# Shaping a nanobody against an ArsR family regulator

A lone glutamate stands out on this site, the only acidic residue in a largely helical patch of alanines, valines and other mostly nonpolar side chains. The target is an ArsR family transcriptional regulator from Pseudomonadota, possibly one domain of it. All structures and binding effects described here were computed, not measured.

Target sequence: MSYFDYHMEHVRLAVLRVLTEAPGYAGNDSVLASAIGALGLTVTRDQLRTQIAWLEEQNLITTVRPTPSLIVAKITERGCDVAKGVAVIPGVQRPSPGA

Starting nanobody: QVQLVESGGGPVEAGGSLRLSCAASGRDVEGYSIAWFRQAPGKEREFLSVLQLLFGRTSIADSVKGRFTMSRDPAKITVYLQMNGLKPEDTAVYYCAAIPFLFGSRENIEKRVKDWGQGTQVTVSS

In silico complex, binder last:
Amino acid sequence: MSYFDYHMEHVRLAVLRVLTEAPGYAGNDSVLASAIGALGLTVTRDQLRTQIAWLEEQNLITTVRPTPSLIVAKITERGCDVAKGVAVIPGVQRPSPGA
Amino acid sequence: QVQLVESGGGPVEAGGSLRLSCAASGRDVEGYSIAWFRQAPGKEREFLSVLQLLFGRTSIADSVKGRFTMSRDPAKITVYLQMNGLKPEDTAVYYCAAIPFLFGSRENIEKRVKDWGQGTQVTVSS
């Protein structure tokens, strides 16, 4: 598994964890980009959107696109279980204690 | 890197109030949490409060709960620490600090600080 693949698995976990903290368990891709960037997980907006699409395909989040330039993601119950480490899904990094 | 500029420190009489300000700027600054710490002479640095900028969540240390409150200016990245009922033991250098997006536990929060302000002196006279 490449460093890029490992990095994207970390980004996927971070997206889920940010959404578990969000009001209404939802946030747009600009909010996610700011949170991910602050964590030092450098991604382009296209890379972030690719991970959002992947997460939706796994039923870990749902999305709506109010405009072509905006994606709003909402975490599912399954996504919350993965974010907490209660469930394990290949392609998402397992959370560390206190991280 | 996040830049932090503190202001609002100074002398104050016991029982008085001060409001400290921390202006934050930089790449991805809204994804950070902003915390206040203080350090009195000869003492370890003490965590006081933290505010998560994206979602507005706050946490206040038990030692100052009820006297200190934290807020932000919704129009800019400026975080405030309102300090009421000040006592001589509150005399310290007060620091604001930037922490990457903070999940869950507040344990070891000082070790998670990425950027520190220069500090502002608060001196409470008897």
């Amino acid at each position: 598994m490449s460093y890029f693949d490992y990095h994207m698995e970390h980004v996927r976990l971070a997206v889920l964890r940010v959404l578990t903290e969000a009001p209404g368990y939802a946030g747009n891709d600009s909010v996610l980009a700011s949170a991910i960037g602050a964590l030092g997980l450098t991604v382009t907006r296209d890379q972030l959107r690719t991970q959002i699409a992947w997460l939706e395909e796994q039923n870990l989040i749902t999305t709506v696109r109010p405009t072509p330039s905006l994606i709003v993601a909402k975490i599912t119950e399954r996504g919350c279980d993965v974010a907490k480490g209660v469930a394990v899904i290949p392609g998402v990094q397992r959370p560390s204690p206190g991280a | 890197q996040v830049q932090l500029v503190e202001s609002g420190g100074g002398p104050v009489e016991a029982g008085g109030s001060l409001r400290l300000s921390c202006a934050a700027s930089g790449r991805d600054v809204e994804g950070y949490s902003i915390a206040w710490f203080r350090q009195a002479p000869g003492k370890e640095r003490e965590f006081l409060s933290v505010l998560q900028l994206l979602f507005g969540r706050t946490s206040i240390a038990d030692s100052v709960k009820g006297r200190f409150t934290m807020s932000r200016d919704p129009a800019k990245i400026t975080v405030y620490l309102q300090m009421n009922g000040l006592k001589p033991e509150d005399t310290a250098v007060y620091y604001c600090a930037a922490i990457p997006f903070l999940f869950g536990s507040r344990e070891n929060i000082e070790k998670r600080v990425k950027d520190w302000g220069q500090g502002t002196q608060v001196t409470v006279s008897s």

Numbering runs sequentially along each chain rather than by an antibody scheme. Each round made substitutions in the incumbent, the best nanobody so far, and was judged against it.

## Round 1: Phe103→Asn

The binder's Phe103, in CDR3, lay against the target's Arg17, Val18 and Leu39. Asparagine was predicted to impair binding. It hydrogen-bonded to Arg17 but lost the other two partners, suggesting that a polar bond was poor compensation for nonpolar contact.

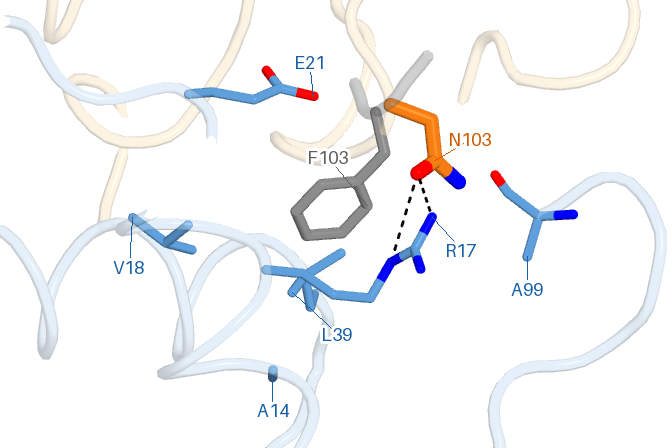
Phe103→Asn near the target's Arg17, Val18 and Leu39, with the old side chain gray, the new one orange and target residues blue. In every panel, a dashed line is a polar contact in that particular model; the text goes by what most predictions agree on, which may be fewer bonds.

## Round 2: Tyr32→His + Phe55→Leu

Tyr32 in CDR1 rested on the target's Ala38, while Phe55 in CDR2 covered Val18, Glu21, Ala22, Pro23 and Val31. The calculation strongly disfavored the pair. No reliable pose emerged; both replacements were smaller, but neither could be blamed individually.

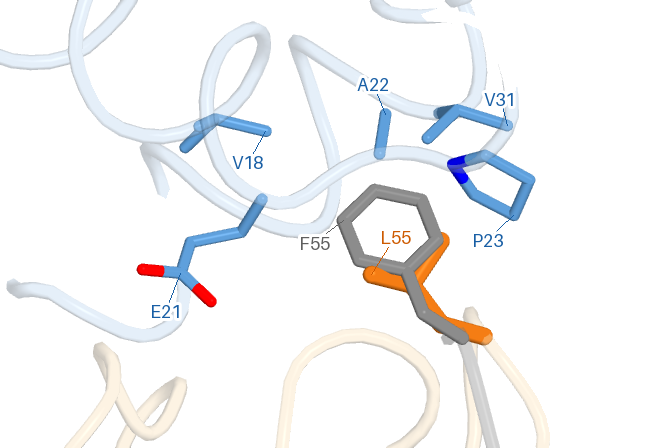
Phe55→Leu beside the target's Val18, Ala22, Pro23 and Val31.

## Round 3: Arg57→Tyr + Phe101→Trp + Gly104→Trp

Arg57 in CDR2 formed a salt bridge with the target's Glu21 and hydrogen-bonded to its backbone. In CDR3, Phe101 touched Val18, Glu21, Ala35 and Leu39, and Gly104 grazed Glu21. Predicted binding fell sharply. Tyr57 and Trp104 found no lasting partner, and Trp101 traded Leu39 for Arg17. Losing Arg57's polar bonds may have contributed.

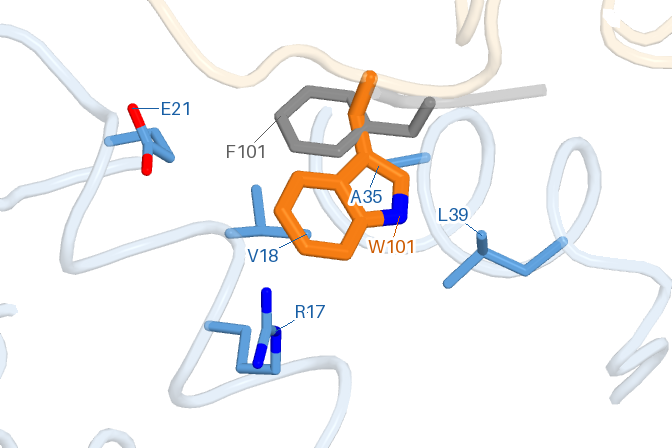
Phe101→Trp among the target's Arg17, Val18, Glu21, Ala35 and Leu39.

## Round 4: Ser33→Ala

Ser33 in CDR1 had no persistent contact with the target. Alanine was predicted to boost binding, and the variant became the incumbent. Ala33 also stayed off the target, but Leu54 reached the target's Ser34 and Gly104 gained a backbone hydrogen bond to Glu21, against which Arg57 no longer packed. Removing the hydroxyl perhaps let the loops settle differently.

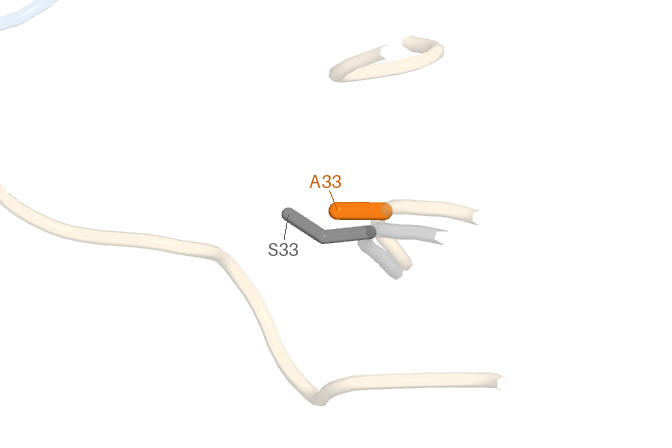
Ser33→Ala, with no target residue near enough to draw.

## Round 5: Tyr32→Leu + Phe101→Leu

Tyr32 met the target's Ala38, and Phe101 spanned Val18, Glu21, Ala35 and Leu39. Two leucines were predicted to diminish binding severely. The complex could not be placed confidently, hinting that nonpolar character alone could not replace both rings.

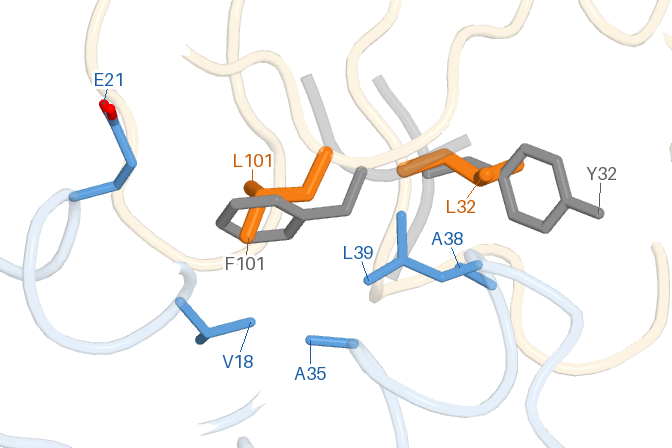
Phe101→Leu and Tyr32→Leu near the target's Val18, Ala35, Ala38 and Leu39.

## Round 6: Ile109→Leu + Lys114→Arg

Neither CDR3 residue engaged the target steadily. Predicted binding was essentially unchanged, and the incumbent stayed. Arg114 only brushed the target's Ala38 and Leu39, Leu109 remained clear, and Leu54 slipped off Ser34.

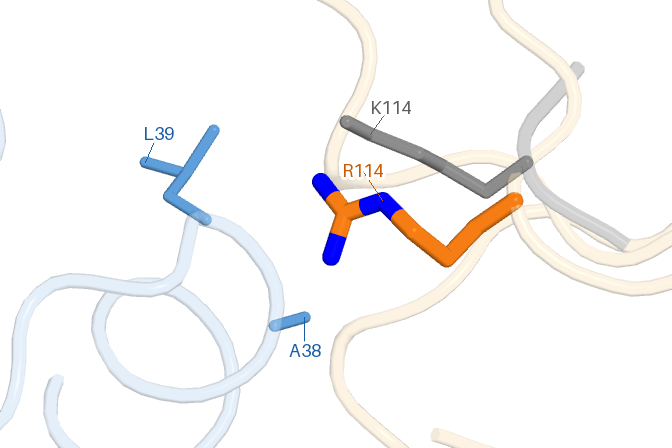
Lys114→Arg near the target's Ala38 and Leu39.

## Round 7: Tyr32→Ile + Phe101→Tyr

Tyr32 lay on the target's Ala38, and Phe101 on Val18, Glu21, Ala35 and Leu39. This combination was heavily disfavored by the calculation. Ile32 scarcely reached Ala38, while Tyr101 picked up Ala38 and left Glu21. Either thinner CDR1 packing or the added hydroxyl could have been costly.

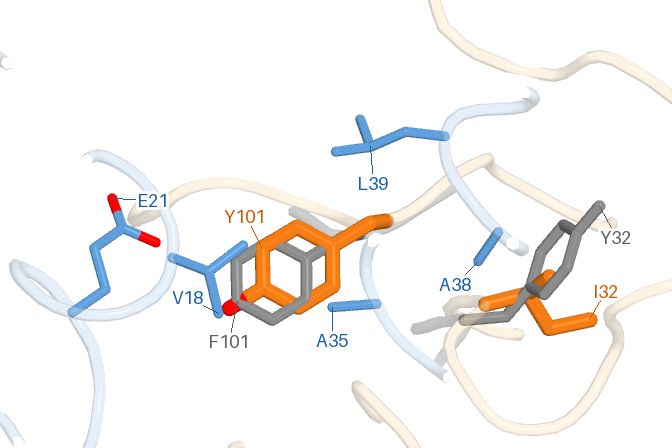
Phe101→Tyr and Tyr32→Ile beside the target's Val18, Glu21, Ala35 and Ala38.

## Round 8: Leu54→Phe + Phe55→Ile

In CDR2, Leu54 touched the target's Val31, Ser34 and Ala35, and Phe55 touched Glu21, Ala22, Pro23 and Val31. Moving the ring one position earlier was predicted to impair binding greatly. No dependable pose was found, so shape may have mattered more than overall hydrophobicity.

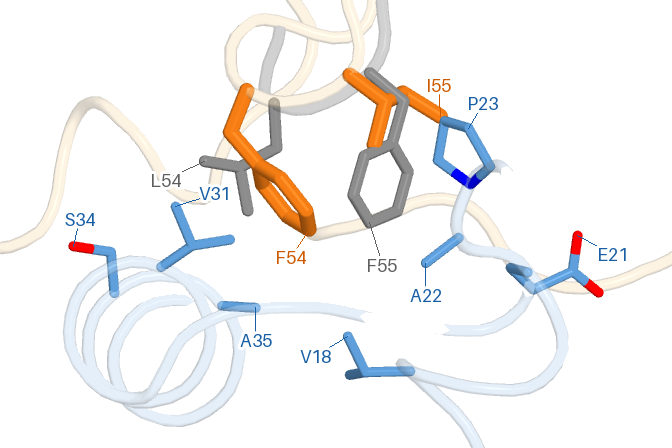
Phe55→Ile and Leu54→Phe near the target's Pro23, Val31, Ser34 and Ala35.

## Round 9: Ile109→Leu

Ile109 had no stable partner on the target. The calculation was indifferent to leucine, and the incumbent remained. Leu109 made no steady contact either, consistent with a conservative exchange outside the interface.

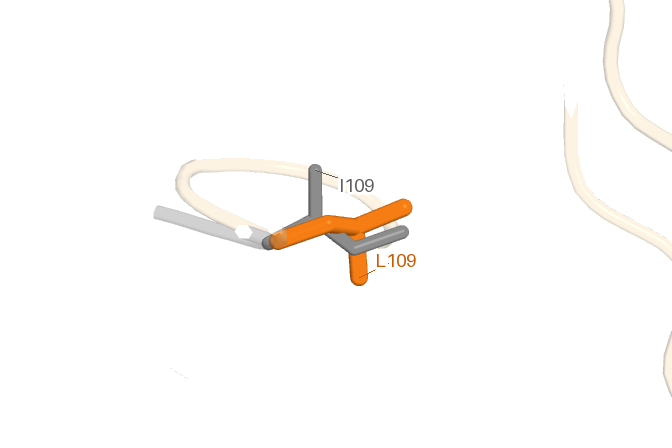
Ile109→Leu, too far from the target for any of its residues to appear.

## Round 10: Asp28→Asn + Gly31→Ser + Phe55→Tyr

In CDR1, Asp28 rested on the target's Gly37, and Gly31 skimmed Ser34, Ala35 and Ala38. Phe55 covered Glu21, Ala22, Pro23 and Val31. Together the substitutions were predicted to diminish binding markedly.

Asn28 added contact with Ala38. Ser31 hydrogen-bonded to Ser34 and the Ala35 backbone, and the binder's Glu30 also bonded to Ser34. However, Tyr55 kept only Ala22 and Pro23, and Leu54 left Ser34 and Ala35. The new bonds apparently came at the expense of CDR2 packing.

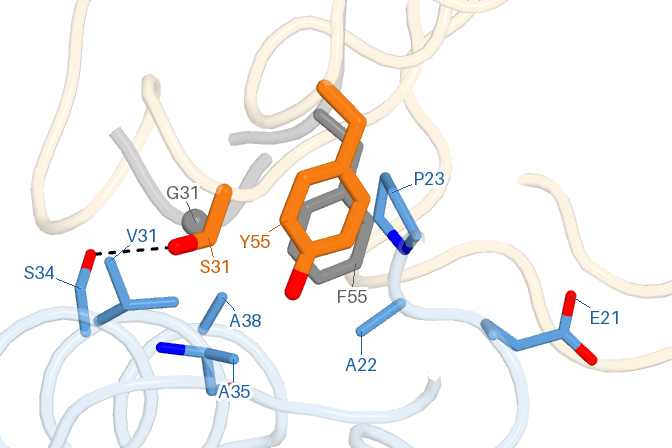
Phe55→Tyr and Gly31→Ser near the target's Ala22, Pro23, Ser34 and Ala35.

## Round 11: Gly31→Met + Phe55→Glu + Phe101→Tyr

Gly31 lay close to the target's Ser34, Ala35 and Ala38, while the phenylalanines covered nonpolar surface around Glu21. The calculation disfavored this trio by a wide margin. With no trustworthy pose, crowding by Met31 and repulsion between Glu55 and the target's Glu21 were only possibilities.

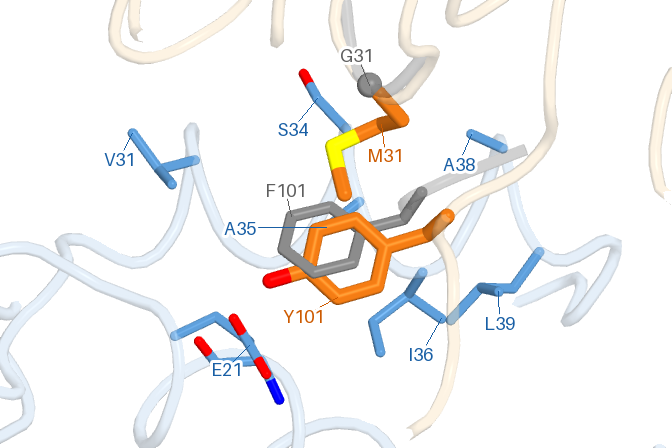
Phe101→Tyr and Gly31→Met, laid onto the earlier design's pose, near the target's Val18, Ser34, Ala35 and Ala38.

## Round 12: Gly104→Leu + Ser105→Gly + Lys114→Arg

Gly104's backbone hydrogen-bonded to the target's Glu21; Ser105 and Lys114 made no lasting contact. These CDR3 substitutions were predicted to improve binding, and all were carried forward.

Leu104 and Gly105 stayed off the target, but Arg114 hydrogen-bonded to the Ala38 backbone. The binder's Pro100 now met Ala38, and Leu102 met Ala14 and formed a backbone hydrogen bond with Arg17. Gone were the Gly104 bond, Arg57's salt bridge and Leu54's contacts with Ser34 and Ala35. CDR3 seemed to have reseated, though no single substitution could be credited.

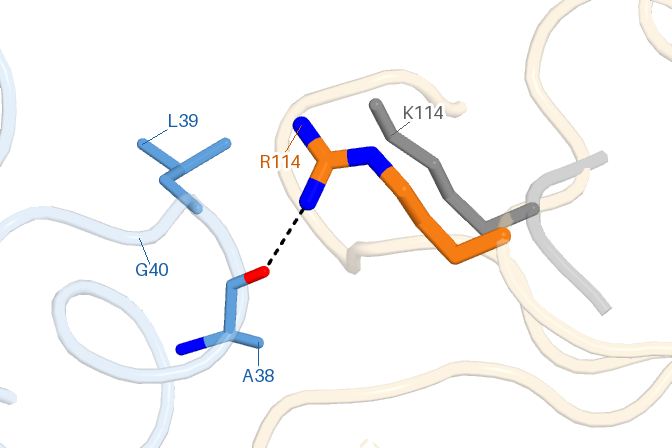
Lys114→Arg beside the target's Ala38, Leu39 and Gly40.

## Round 13: Asp28→Glu + Phe55→Arg + Arg114→Asn

Asp28 touched the target's Gly37, Phe55 covered Ala22, Pro23 and Val31, and Arg114 bonded to the Ala38 backbone. A steep loss of binding was predicted. The pose became uncertain; a charge on Phe55's nonpolar patch was one plausible cause.

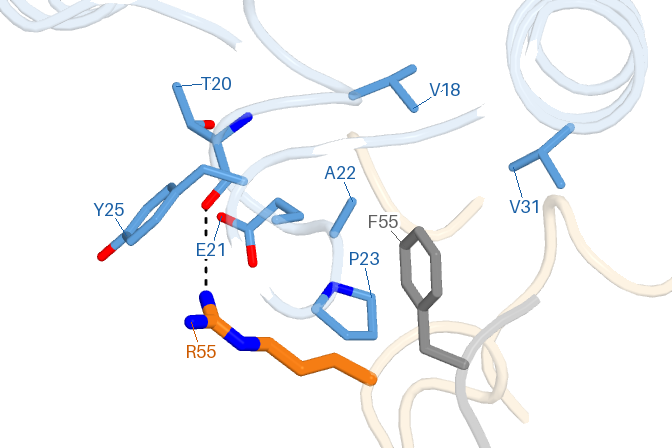
Phe55→Arg near the target's Glu21, Ala22, Pro23 and Val31.

## Round 14: Gly31→Asn

Gly31 made glancing contact with the target's Ser34, Ala35 and Ala38. Asparagine alone was predicted to impair binding drastically, and no credible pose resulted. As with serine and methionine earlier, a side chain may have crowded the helix or disturbed a loop shape that glycine permits.

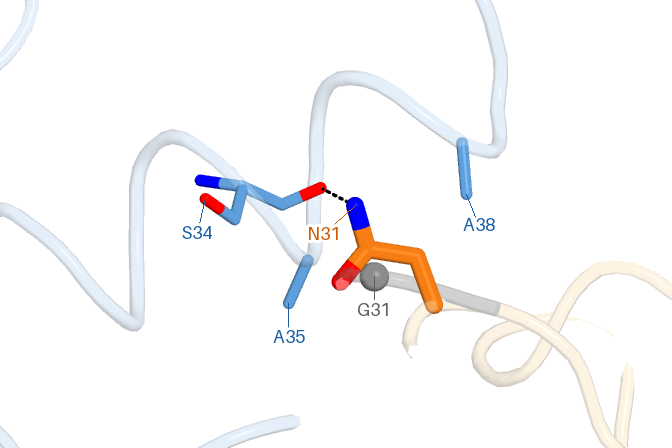
Gly31→Asn facing the target's Ser34, Ala35 and Ala38.

## Round 15: Phe103→Leu + Ile109→Leu

By now Phe103 packed only against the target's Leu39, and Ile109 remained outside the interface. The calculation favored the pair, which entered the incumbent. Leu103 kept Leu39, Pro100 reached it too, and Leu109 made no steady contact. Since Ile109→Leu had been neutral earlier, Leu103 was the likelier contributor, perhaps fitting more compactly while remaining nonpolar, unlike asparagine.

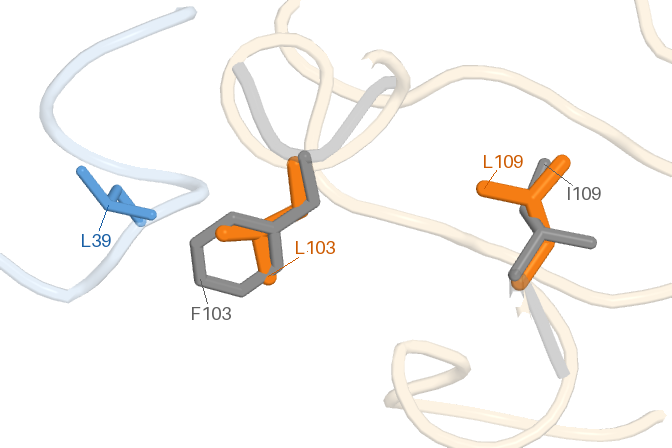
Phe103→Leu and Ile109→Leu, with the target's Leu39.

## Round 16: Pro100→Leu

Pro100 in CDR3 sat against the target's Ala38 and Leu39. Leucine was predicted to diminish binding substantially. It kept both contacts and Asp28 gained Ala38, but Leu102 left Ala14 and Leu103 left Leu39. Proline's rigid ring had probably been positioning these neighbors.

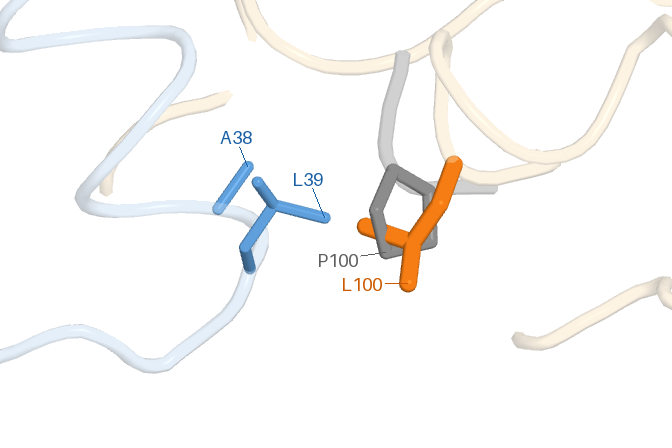
Pro100→Leu against the target's Ala38 and Leu39.

## Round 17: Pro100→Asn

The starting point was again proline on the target's Ala38 and Leu39. Asparagine was strongly disfavored by the calculation. It retained only Leu39. Although Phe101 gained Ala35, Leu102 lost Ala14 and its Arg17 hydrogen bond, and Leu103 lost Leu39. Similar losses with polar and nonpolar replacements pointed to proline's backbone constraint.

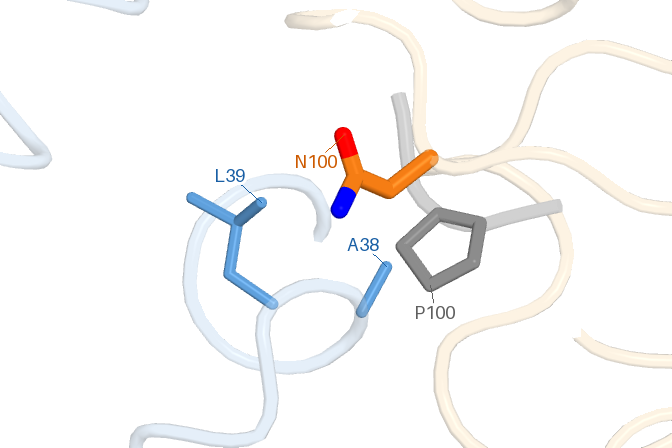
Pro100→Asn beside the target's Ala38 and Leu39.

## The resulting design

The best design came from round 15 and carried Ser33→Ala + Phe103→Leu + Gly104→Leu + Ser105→Gly + Ile109→Leu + Lys114→Arg. It was predicted to bind far better than the starting nanobody, with a confidently modelled interface.

Final nanobody: QVQLVESGGGPVEAGGSLRLSCAASGRDVEGYAIAWFRQAPGKEREFLSVLQLLFGRTSIADSVKGRFTMSRDPAKITVYLQMNGLKPEDTAVYYCAAIPFLLLGRENLEKRVRDWGQGTQVTVSS

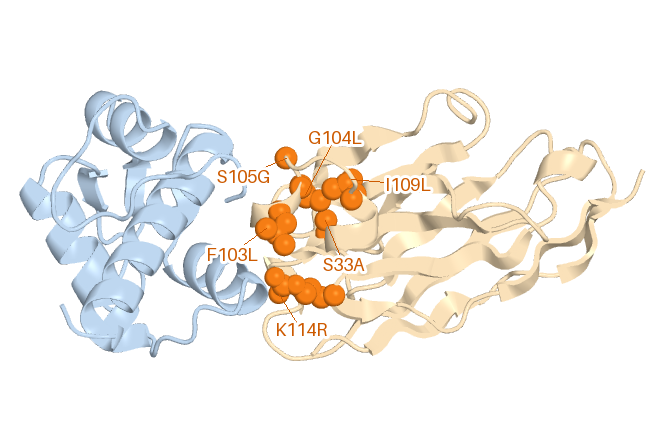
The final complex, with the target pale blue, the binder pale orange and side chains that differ from the start as orange spheres.

## What this target wants

The predictions favored a nonpolar CDR3 core: rigid Pro100 on the target's Ala38 and Leu39, aromatic Phe101 on Val18 and Glu21, Leu102 across Ala14, Arg17, Val18 and Leu39, and Leu103 on Leu39. Alongside it, the binder's Leu54 covered the target's Val31 and Ala35, Phe55 covered Val18, Ala22, Pro23 and Val31, and Tyr32 covered Ala38. Every variant replacing Tyr32, Phe55 or Phe101 fared much worse in the calculation, though none of them was changed alone.

Hydrogen bonds in the final model involved backbone atoms: Arg57 to the target's Glu21, Leu102 to Arg17, and Arg106 to Gly98. The Glu21 salt bridge appeared dispensable, and Arg114's bond to Ala38 was not among the final contacts.

The predictions also favored small residues in CDR1, with glycine at binder position 31 and alanine at 33. They argued against adding a side chain at 31, removing Pro100, or trading nonpolar packing for hydrogen bonds or charge.